# Mutating a nanobody against a Hymenobacter DUF6984 protein

The target was a DUF6984 family protein from Hymenobacter, or possibly one domain of it. Its binding site lay across β-strands and neighbouring loops, with a mix of aromatic, aliphatic and charged side chains.

Target sequence: MSRPLTAKEHFLVTLLLTGTAYADQLLPCLSEQRVTEMGDGSMGSVQFYPPSVNAERRFGDAVAEVWLKDEDGMSVLVTLLVDQHGQLHELDVWKVDFSPTVNLQIPSCN

Starting binder, a 114-residue nanobody: QVQLQESGGGLVQAGGSLRLSCAASGSISDRYISGWYRQAPGKQREFVAISSLFSTEYAGSVKGRFTISRDNAKNTVYLQMNSLEPEDTAVYYCNVVEGGVSYWGQGTQVTVSA

Computed backbone of the complex, before any changes:
Amino acid sequence: MSRPLTAKEHFLVTLLLTGTAYADQLLPCLSEQRVTEMGDGSMGSVQFYPPSVNAERRFGDAVAEVWLKDEDGMSVLVTLLVDQHGQLHELDVWKVDFSPTVNLQIPSCN
Amino acid sequence: QVQLQESGGGLVQAGGSLRLSCAASGSISDRYISGWYRQAPGKQREFVAISSLFSTEYAGSVKGRFTISRDNAKNTVYLQMNSLEPEDTAVYYCNVVEGGVSYWGQGTQVTVSA
Repeated sequence: MSRPLTAKEHFLVTLLLTGTAYADQLLPCLSEQRVTEMGDGSMGSVQFYPPSVNAERRFGDAVAEVWLKDEDGMSVLVTLLVDQHGQLHELDVWKVDFSPTVNLQIPSCN
Repeated sequence: QVQLQESGGGLVQAGGSLRLSCAASGSISDRYISGWYRQAPGKQREFVAISSLFSTEYAGSVKGRFTISRDNAKNTVYLQMNSLEPEDTAVYYCNVVEGGVSYWGQGTQVTVSA
């Protein structure tokens, strides 16, 4: 079942898009985006719900990444991916010890 | 499928240096995340260094002493280990993540004598 982005996810995608060549195209669309959670062992990866097209969506490019810390101090890599058409594909969340993410610490907005 | 082979381990005196290599073979693109992990006897495997698509990250205990690098033409990942300490003694494992799939090497022993 798809869902909208959470506040944390919206912030992360905004952060990762800002300053990239994709920003003008993709930032205005974030409020309308829907995602499904991936079976990644509760690390937090989500796949963007594909548009209503009959073609397979394929990985196109990695847009940007950011290194964050989980609550337990372990490093987490967050990567924003687009498909072959330049549309949002995946927000990949990978904790370096492969354990579940407890509470991903987001950079200060203040 | 990706196959990984580590080399460069051995016995070294404290304060010394070693360079580990990890050769990747098989069907691999040039867009992969690579890393080094280590496991000392009786301990869990811990991350040492990661080379992501855009940057690098190090465990705090090795930062400033170890450097991860790669040569994409040779599909080889390196770990330069300087100022080695006895606490760095472990089996070192190469890891590659491509397309969401994690591949591991068999490990190479590094032993640092006092």

Numbering runs sequentially along each chain, not by an antibody scheme. All structures and outcomes here were computed, not measured, with each effect judged at the predicted interface.

In the starting model, the binder's CDR2 lay along target residues A62 to E65 and also reached W67, K69 and S75. CDR1 met target D61 and W94, while the framework met target V96 and F98. Each variant was made from, and compared with, the baseline, meaning the best design up to that point.

## Variant 1: R31Y

With R31Y in CDR1, the binder was predicted to grip the target better. The arginine had formed a salt bridge with target D61, whereas the tyrosine lay against target F59 and L81. Binder V97 also gained contact with target W94 and F98. Covering nonpolar surface with a ring probably repaid the loss of the ion pair. R31Y entered the baseline.

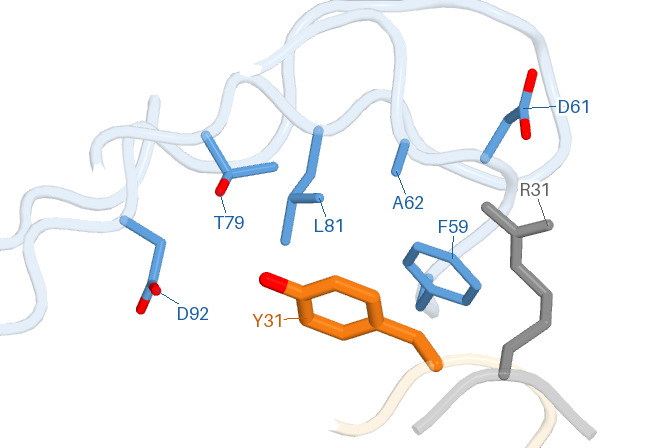
R31Y near target F59, D61 and L81, with the old side chain gray, the new one orange and target residues blue. Throughout, dashed lines are the polar contacts of just the one model drawn; the discussion ignores those that don't recur across predictions.

## Variant 2: V97L

V97L, in CDR3, made the modelled binder less sticky toward the target. Valine had touched both target W94 and F98, but leucine kept only W94, and binder F54 lost contact with target V63. Leucine branches farther from the backbone than valine, a shape that may have fitted less well in this setting. The baseline kept V97.

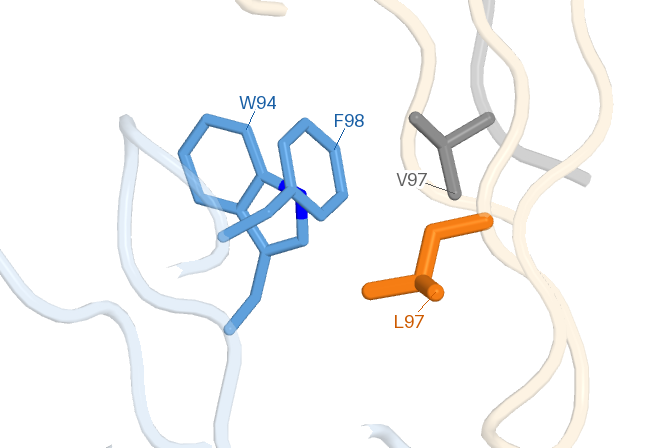
V97L with target W94 and F98.

## Variant 3: F54L and T56I

With the CDR2 mutations F54L and T56I, the binder's predicted hold was weaker. Phenylalanine had spanned target A62, V63, A64 and E65, while leucine reached only A64 and E65. Threonine had grazed target W67, and isoleucine found no lasting partner. Binder D30 picked up contact with target F59. Reduced coverage of the strand was a plausible cause, though the two mutations were not separated. Neither was kept.

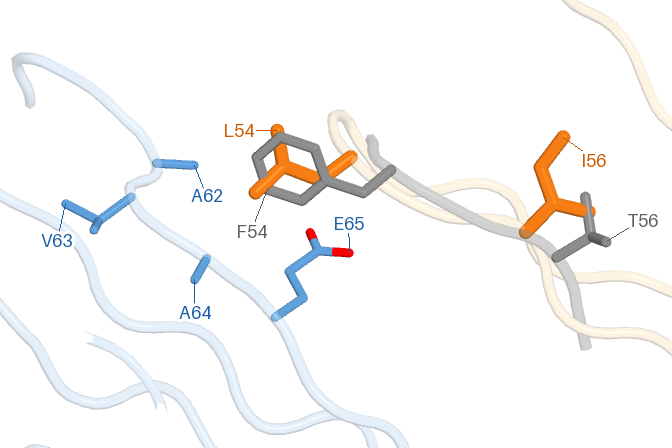
F54L and T56I with target A62, V63, A64 and E65.

## Variant 4: Y31W and F54I

The computed affinity conferred by Y31W and F54I trailed far behind the baseline's. Tryptophan retained target F59 and L81 and added T79 and D92, and binder D30 also met F59. Isoleucine, however, gave up target A62 and V63, and binder E57 lost its hydrogen bond to target S75. A wider footprint in CDR1 thus came with a narrower one in CDR2. The blame could not be divided between the mutations, and both were dropped.

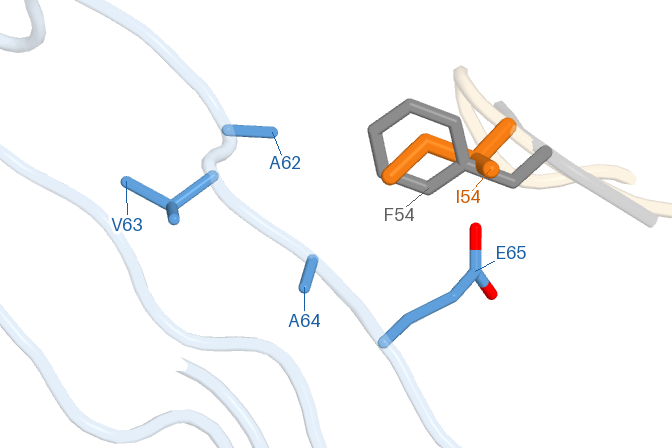
F54I with target A62, V63, A64 and E65.

## Variant 5: I50Y and E57I

For the CDR2 pair I50Y and E57I, predicted affinity fell sharply. In the baseline, I50 rested against target W67 and W94, while E57 lay against W67, paired with K69 and hydrogen-bonded to S75. The variant could not be placed on the target reliably, so its contacts were unknown. Tyrosine might have crowded the tryptophans, and isoleucine could not supply glutamate's polar bonds, but both explanations were conjecture. The baseline stood.

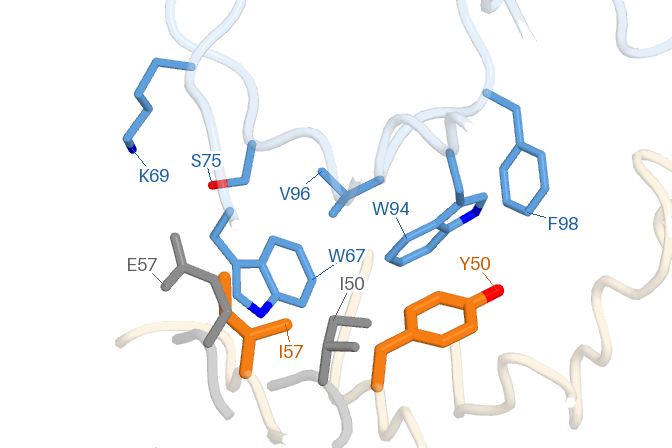
I50Y and E57I with target W67, K69, S75 and W94.

## Variant 6: I50L

With I50L alone, the binder was expected to grip the target worse. Leucine touched target W67 and W94 just as isoleucine had, so the contacts did not explain the decline. Isoleucine's β-branched shape may have sat more snugly against the rings or better supported the binder's own strand. I50 stayed.

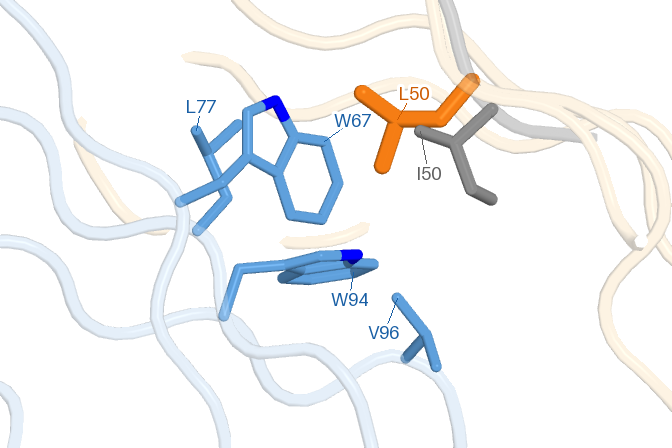
I50L with target W67, L77, W94 and V96.

## Variant 7: F54A

F54A left the binder less sticky in the prediction. Alanine made a backbone hydrogen bond to target E65 but lost the ring's coverage of A62 through E65. This single mutation isolated position 54 and agreed with the leucine and isoleucine variants, suggesting that this stretch of target suited a broad, flat side chain. F54 was retained.

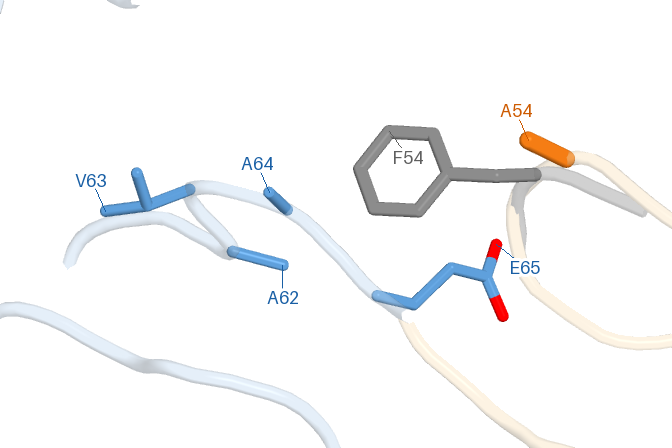
F54A with target A62, V63, A64 and E65.

## Variant 8: Y31R and I33V

In the variant carrying Y31R and I33V, both in CDR1, the modelled hold was weaker. Arginine restored the salt bridge to target D61 and touched F59, but lost L81. Isoleucine had reached target L77 and W94, and the shorter valine reached only W94. Binder V97 also lost target F98. The result fitted the earlier preference for tyrosine, although valine's share was unknown. Neither mutation was carried forward.

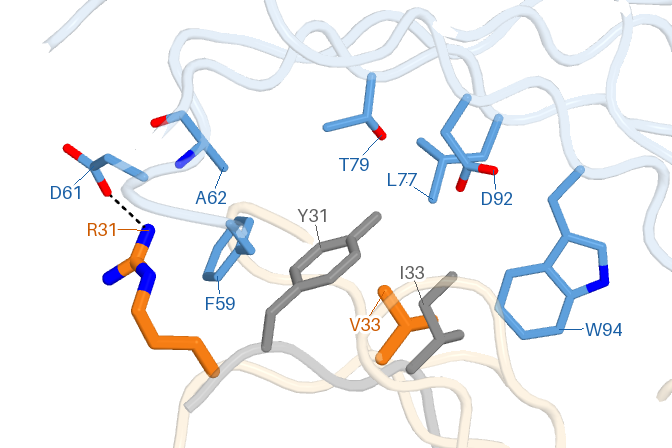
Y31R and I33V with target F59, D61, L77 and W94.

## Variant 9: Y31E

The affinity predicted for Y31E trailed that of the baseline. Glutamate gave up the tyrosine's contacts with target F59 and L81 and brought a negative charge close to target D61. Binder F54 also lost target V63. Lost nonpolar contact and charge repulsion probably both contributed. Y31 remained.

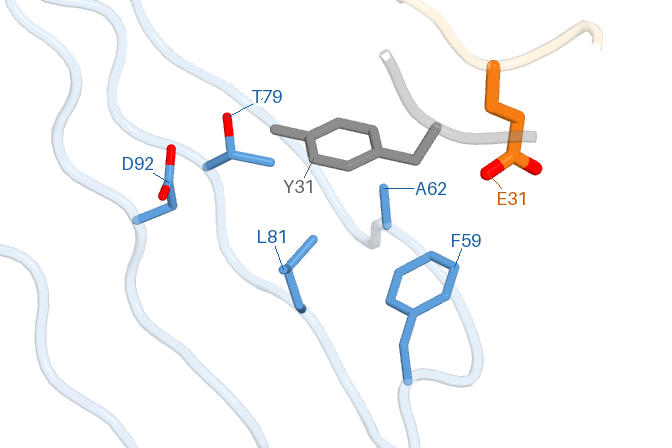
Y31E with target F59, A62, T79, L81 and D92.

## Variant 10: I33T

For the I33T variant, computed affinity fell. Threonine still met target W94 but no longer reached L77. It is β-branched like isoleucine, yet shorter and more polar, so it may have covered this hydrophobic patch less well in this baseline. The mutation was not adopted.

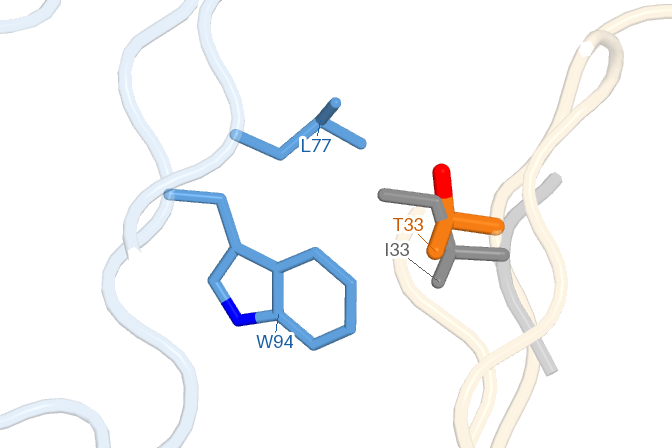
I33T with target L77 and W94.

## Variant 11: E57S

With E57S, the binder was predicted to grip the target far worse. Serine stayed in touch with target W67 but lost the salt bridge to K69 and all contact with S75, including the hydrogen bond. A new hydrogen bond from binder Y31 to target T79 did not compensate. Glutamate's reach and charge both appeared valuable, which could also help explain the result for I50Y with E57I. E57 was kept.

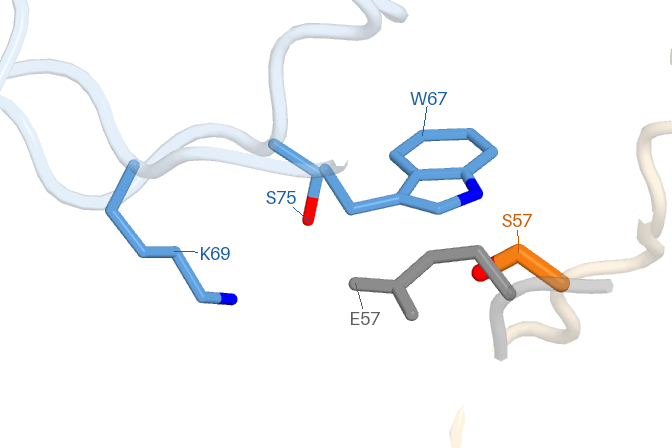
E57S with target W67, K69 and S75.

## Variant 12: T56S and S102R

Together, T56S in CDR2 and S102R in CDR3 rendered the modelled binder less sticky. Serine at 56 lost the threonine's faint contact with target W67. Arginine at 102 settled against target F98, which the original serine had only brushed, while binder V97 lost its own contact with that ring. The arginine may simply have displaced an existing interaction, but neither mutation was tested alone. Both were discarded.

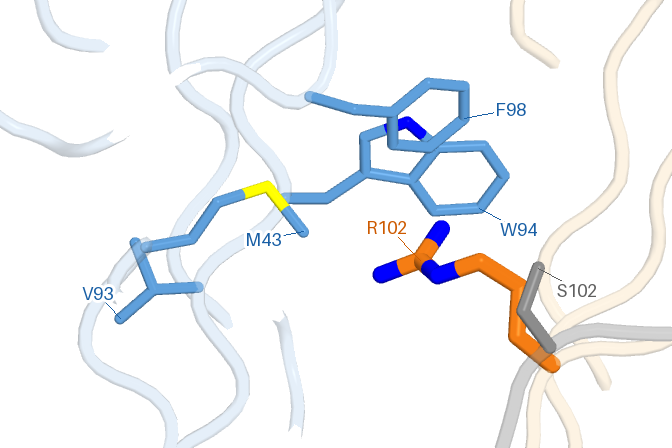
S102R with target M43, V93, W94 and F98, the old binder being laid onto the new pose.

## Variant 13: S29F

In the S29F variant, the binder's predicted hold was much weaker. Neither serine nor phenylalanine at this CDR1 position made a stable target contact, yet the interface changed elsewhere. Binder Y32 gained contact with target L81 and a hydrogen bond to D92, and binder Y37 met target W94. Meanwhile, binder I50 lost target W67 and binder V97 lost target F98. The bulky ring may have acted indirectly, by reshaping CDR1 or shifting the whole binder. S29 stayed.

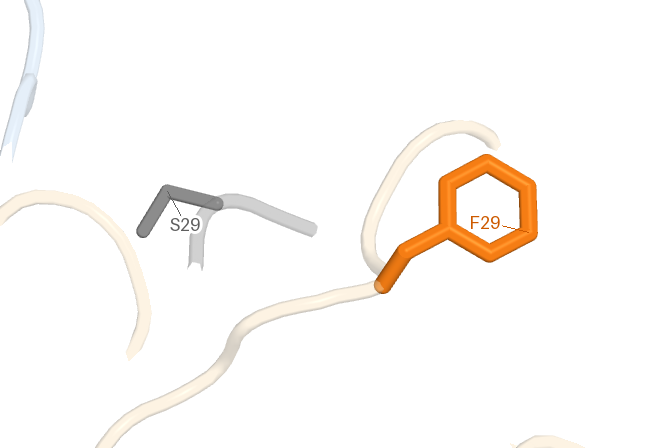
S29F, with the old binder laid onto the new pose and no target residue near enough to be drawn.

## Variant 14: G100R

The computed affinity conferred by G100R, in CDR3, exceeded the baseline's. Glycine had made no persistent contact with the target. Arginine lay against target M38 and formed salt bridges with E90 and D92. Its long aliphatic stem and positive tip suited a methionine beside an acidic patch, so it probably extended the interface at little cost. G100R joined R31Y in the baseline.

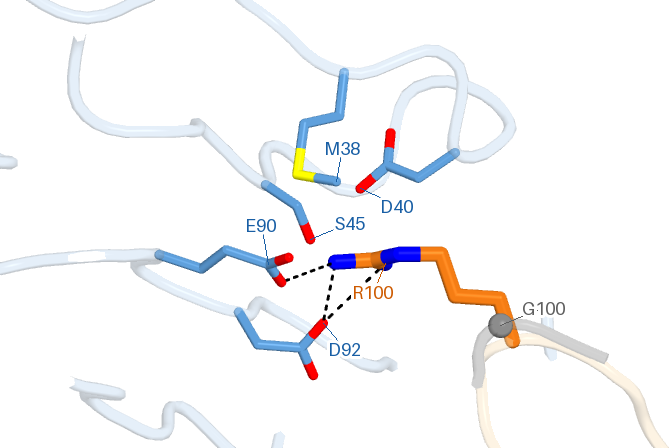
G100R with target M38, D40, S45, E90 and D92.

## Variant 15: I33T

With I33T made in the baseline that now carried R100, the predicted grip was about the same. Threonine again kept target W94 and lost L77, but this time binder Y31 gained a hydrogen bond to target D92. That bond, or the support from R100, may have offset the loss. The cost of the same mutation thus depended on its background. With no gain, I33 was retained.

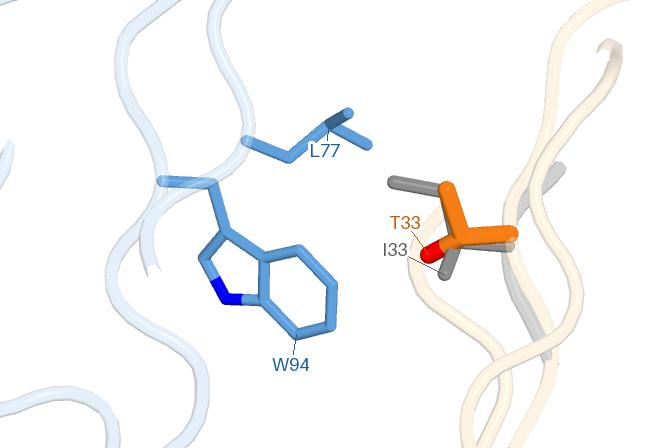
I33T with target L77 and W94.

## Variant 16: S52A and V97L

S52A in CDR2, combined with V97L, made the binder stickier in the prediction. Alanine gave up the serine's hydrogen bond to target E65 and nestled against L77, while binder L53 and F54 gained backbone hydrogen bonds to E65. Leucine again touched target W94 without F98. Binder Y31 gained a hydrogen bond to target D61 and lost a contact with A62.

Removing the hydroxyl may have let the CDR2 backbone engage E65 more closely. V97L had been unfavorable alone, but in an earlier baseline, and S52A was never tested alone, so neither could take sole credit. Both were kept.

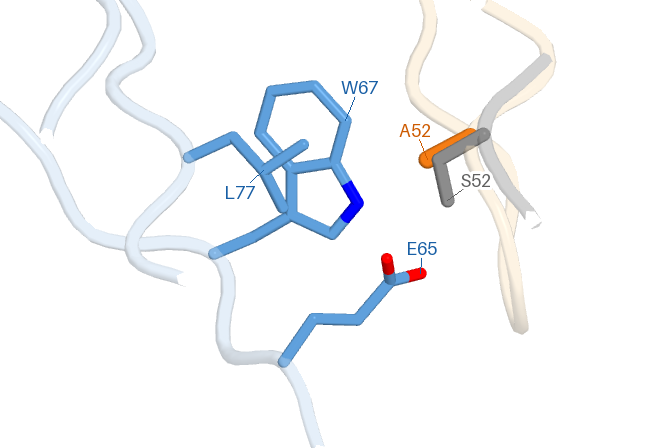
S52A with target E65, W67 and L77.

## The final design

The best design overall carried R31Y, S52A, V97L and G100R. Its predicted binding was far better than that of the starting nanobody, and its interface was modelled with confidence.

Final sequence: QVQLQESGGGLVQAGGSLRLSCAASGSISDYYISGWYRQAPGKQREFVAISALFSTEYAGSVKGRFTISRDNAKNTVYLQMNSLEPEDTAVYYCNVLEGRVSYWGQGTQVTVSA

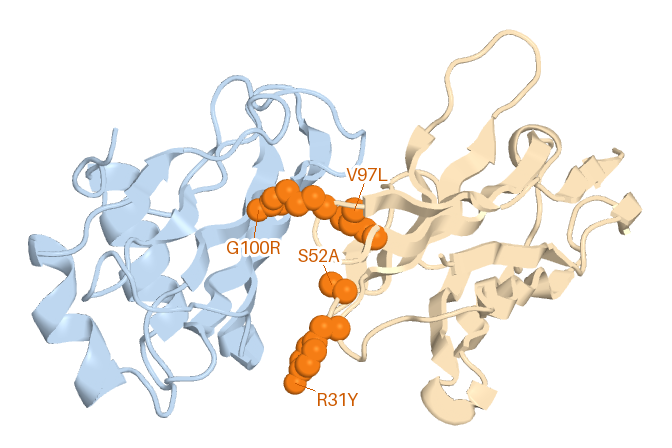
The final complex, with the target pale blue, the binder pale orange and side chains that differ from the start as orange spheres.

## What this target wanted from a binder

The predictions favored a hydrophobic centre flanked by matched charges. In the centre, binder I50 met target W67 and W94, and I33 met L77 and W94, though threonine at 33 was tolerated once R100 was present. On the flanks, they favored glutamate at binder 57 for target K69 and S75, and arginine at binder 100 for target M38, E90 and D92.

They also favored tyrosine at binder 31, beside target F59 and D61, and phenylalanine at binder 54, along target A62 to E65. Alanine at 52 and leucine at 97 were favored as a pair, in a model where binder L53, F54 and S55 all hydrogen-bonded to target E65. Framework residues Y37, F47 and W104 covered target V96 and F98 but were never varied.

The predictions argued against removing the acid at binder 57, placing an acid at 31, shrinking the ring at 54, swapping isoleucine for leucine at 50, or putting a bulky ring at 29, even though that position had no steady contact with the target.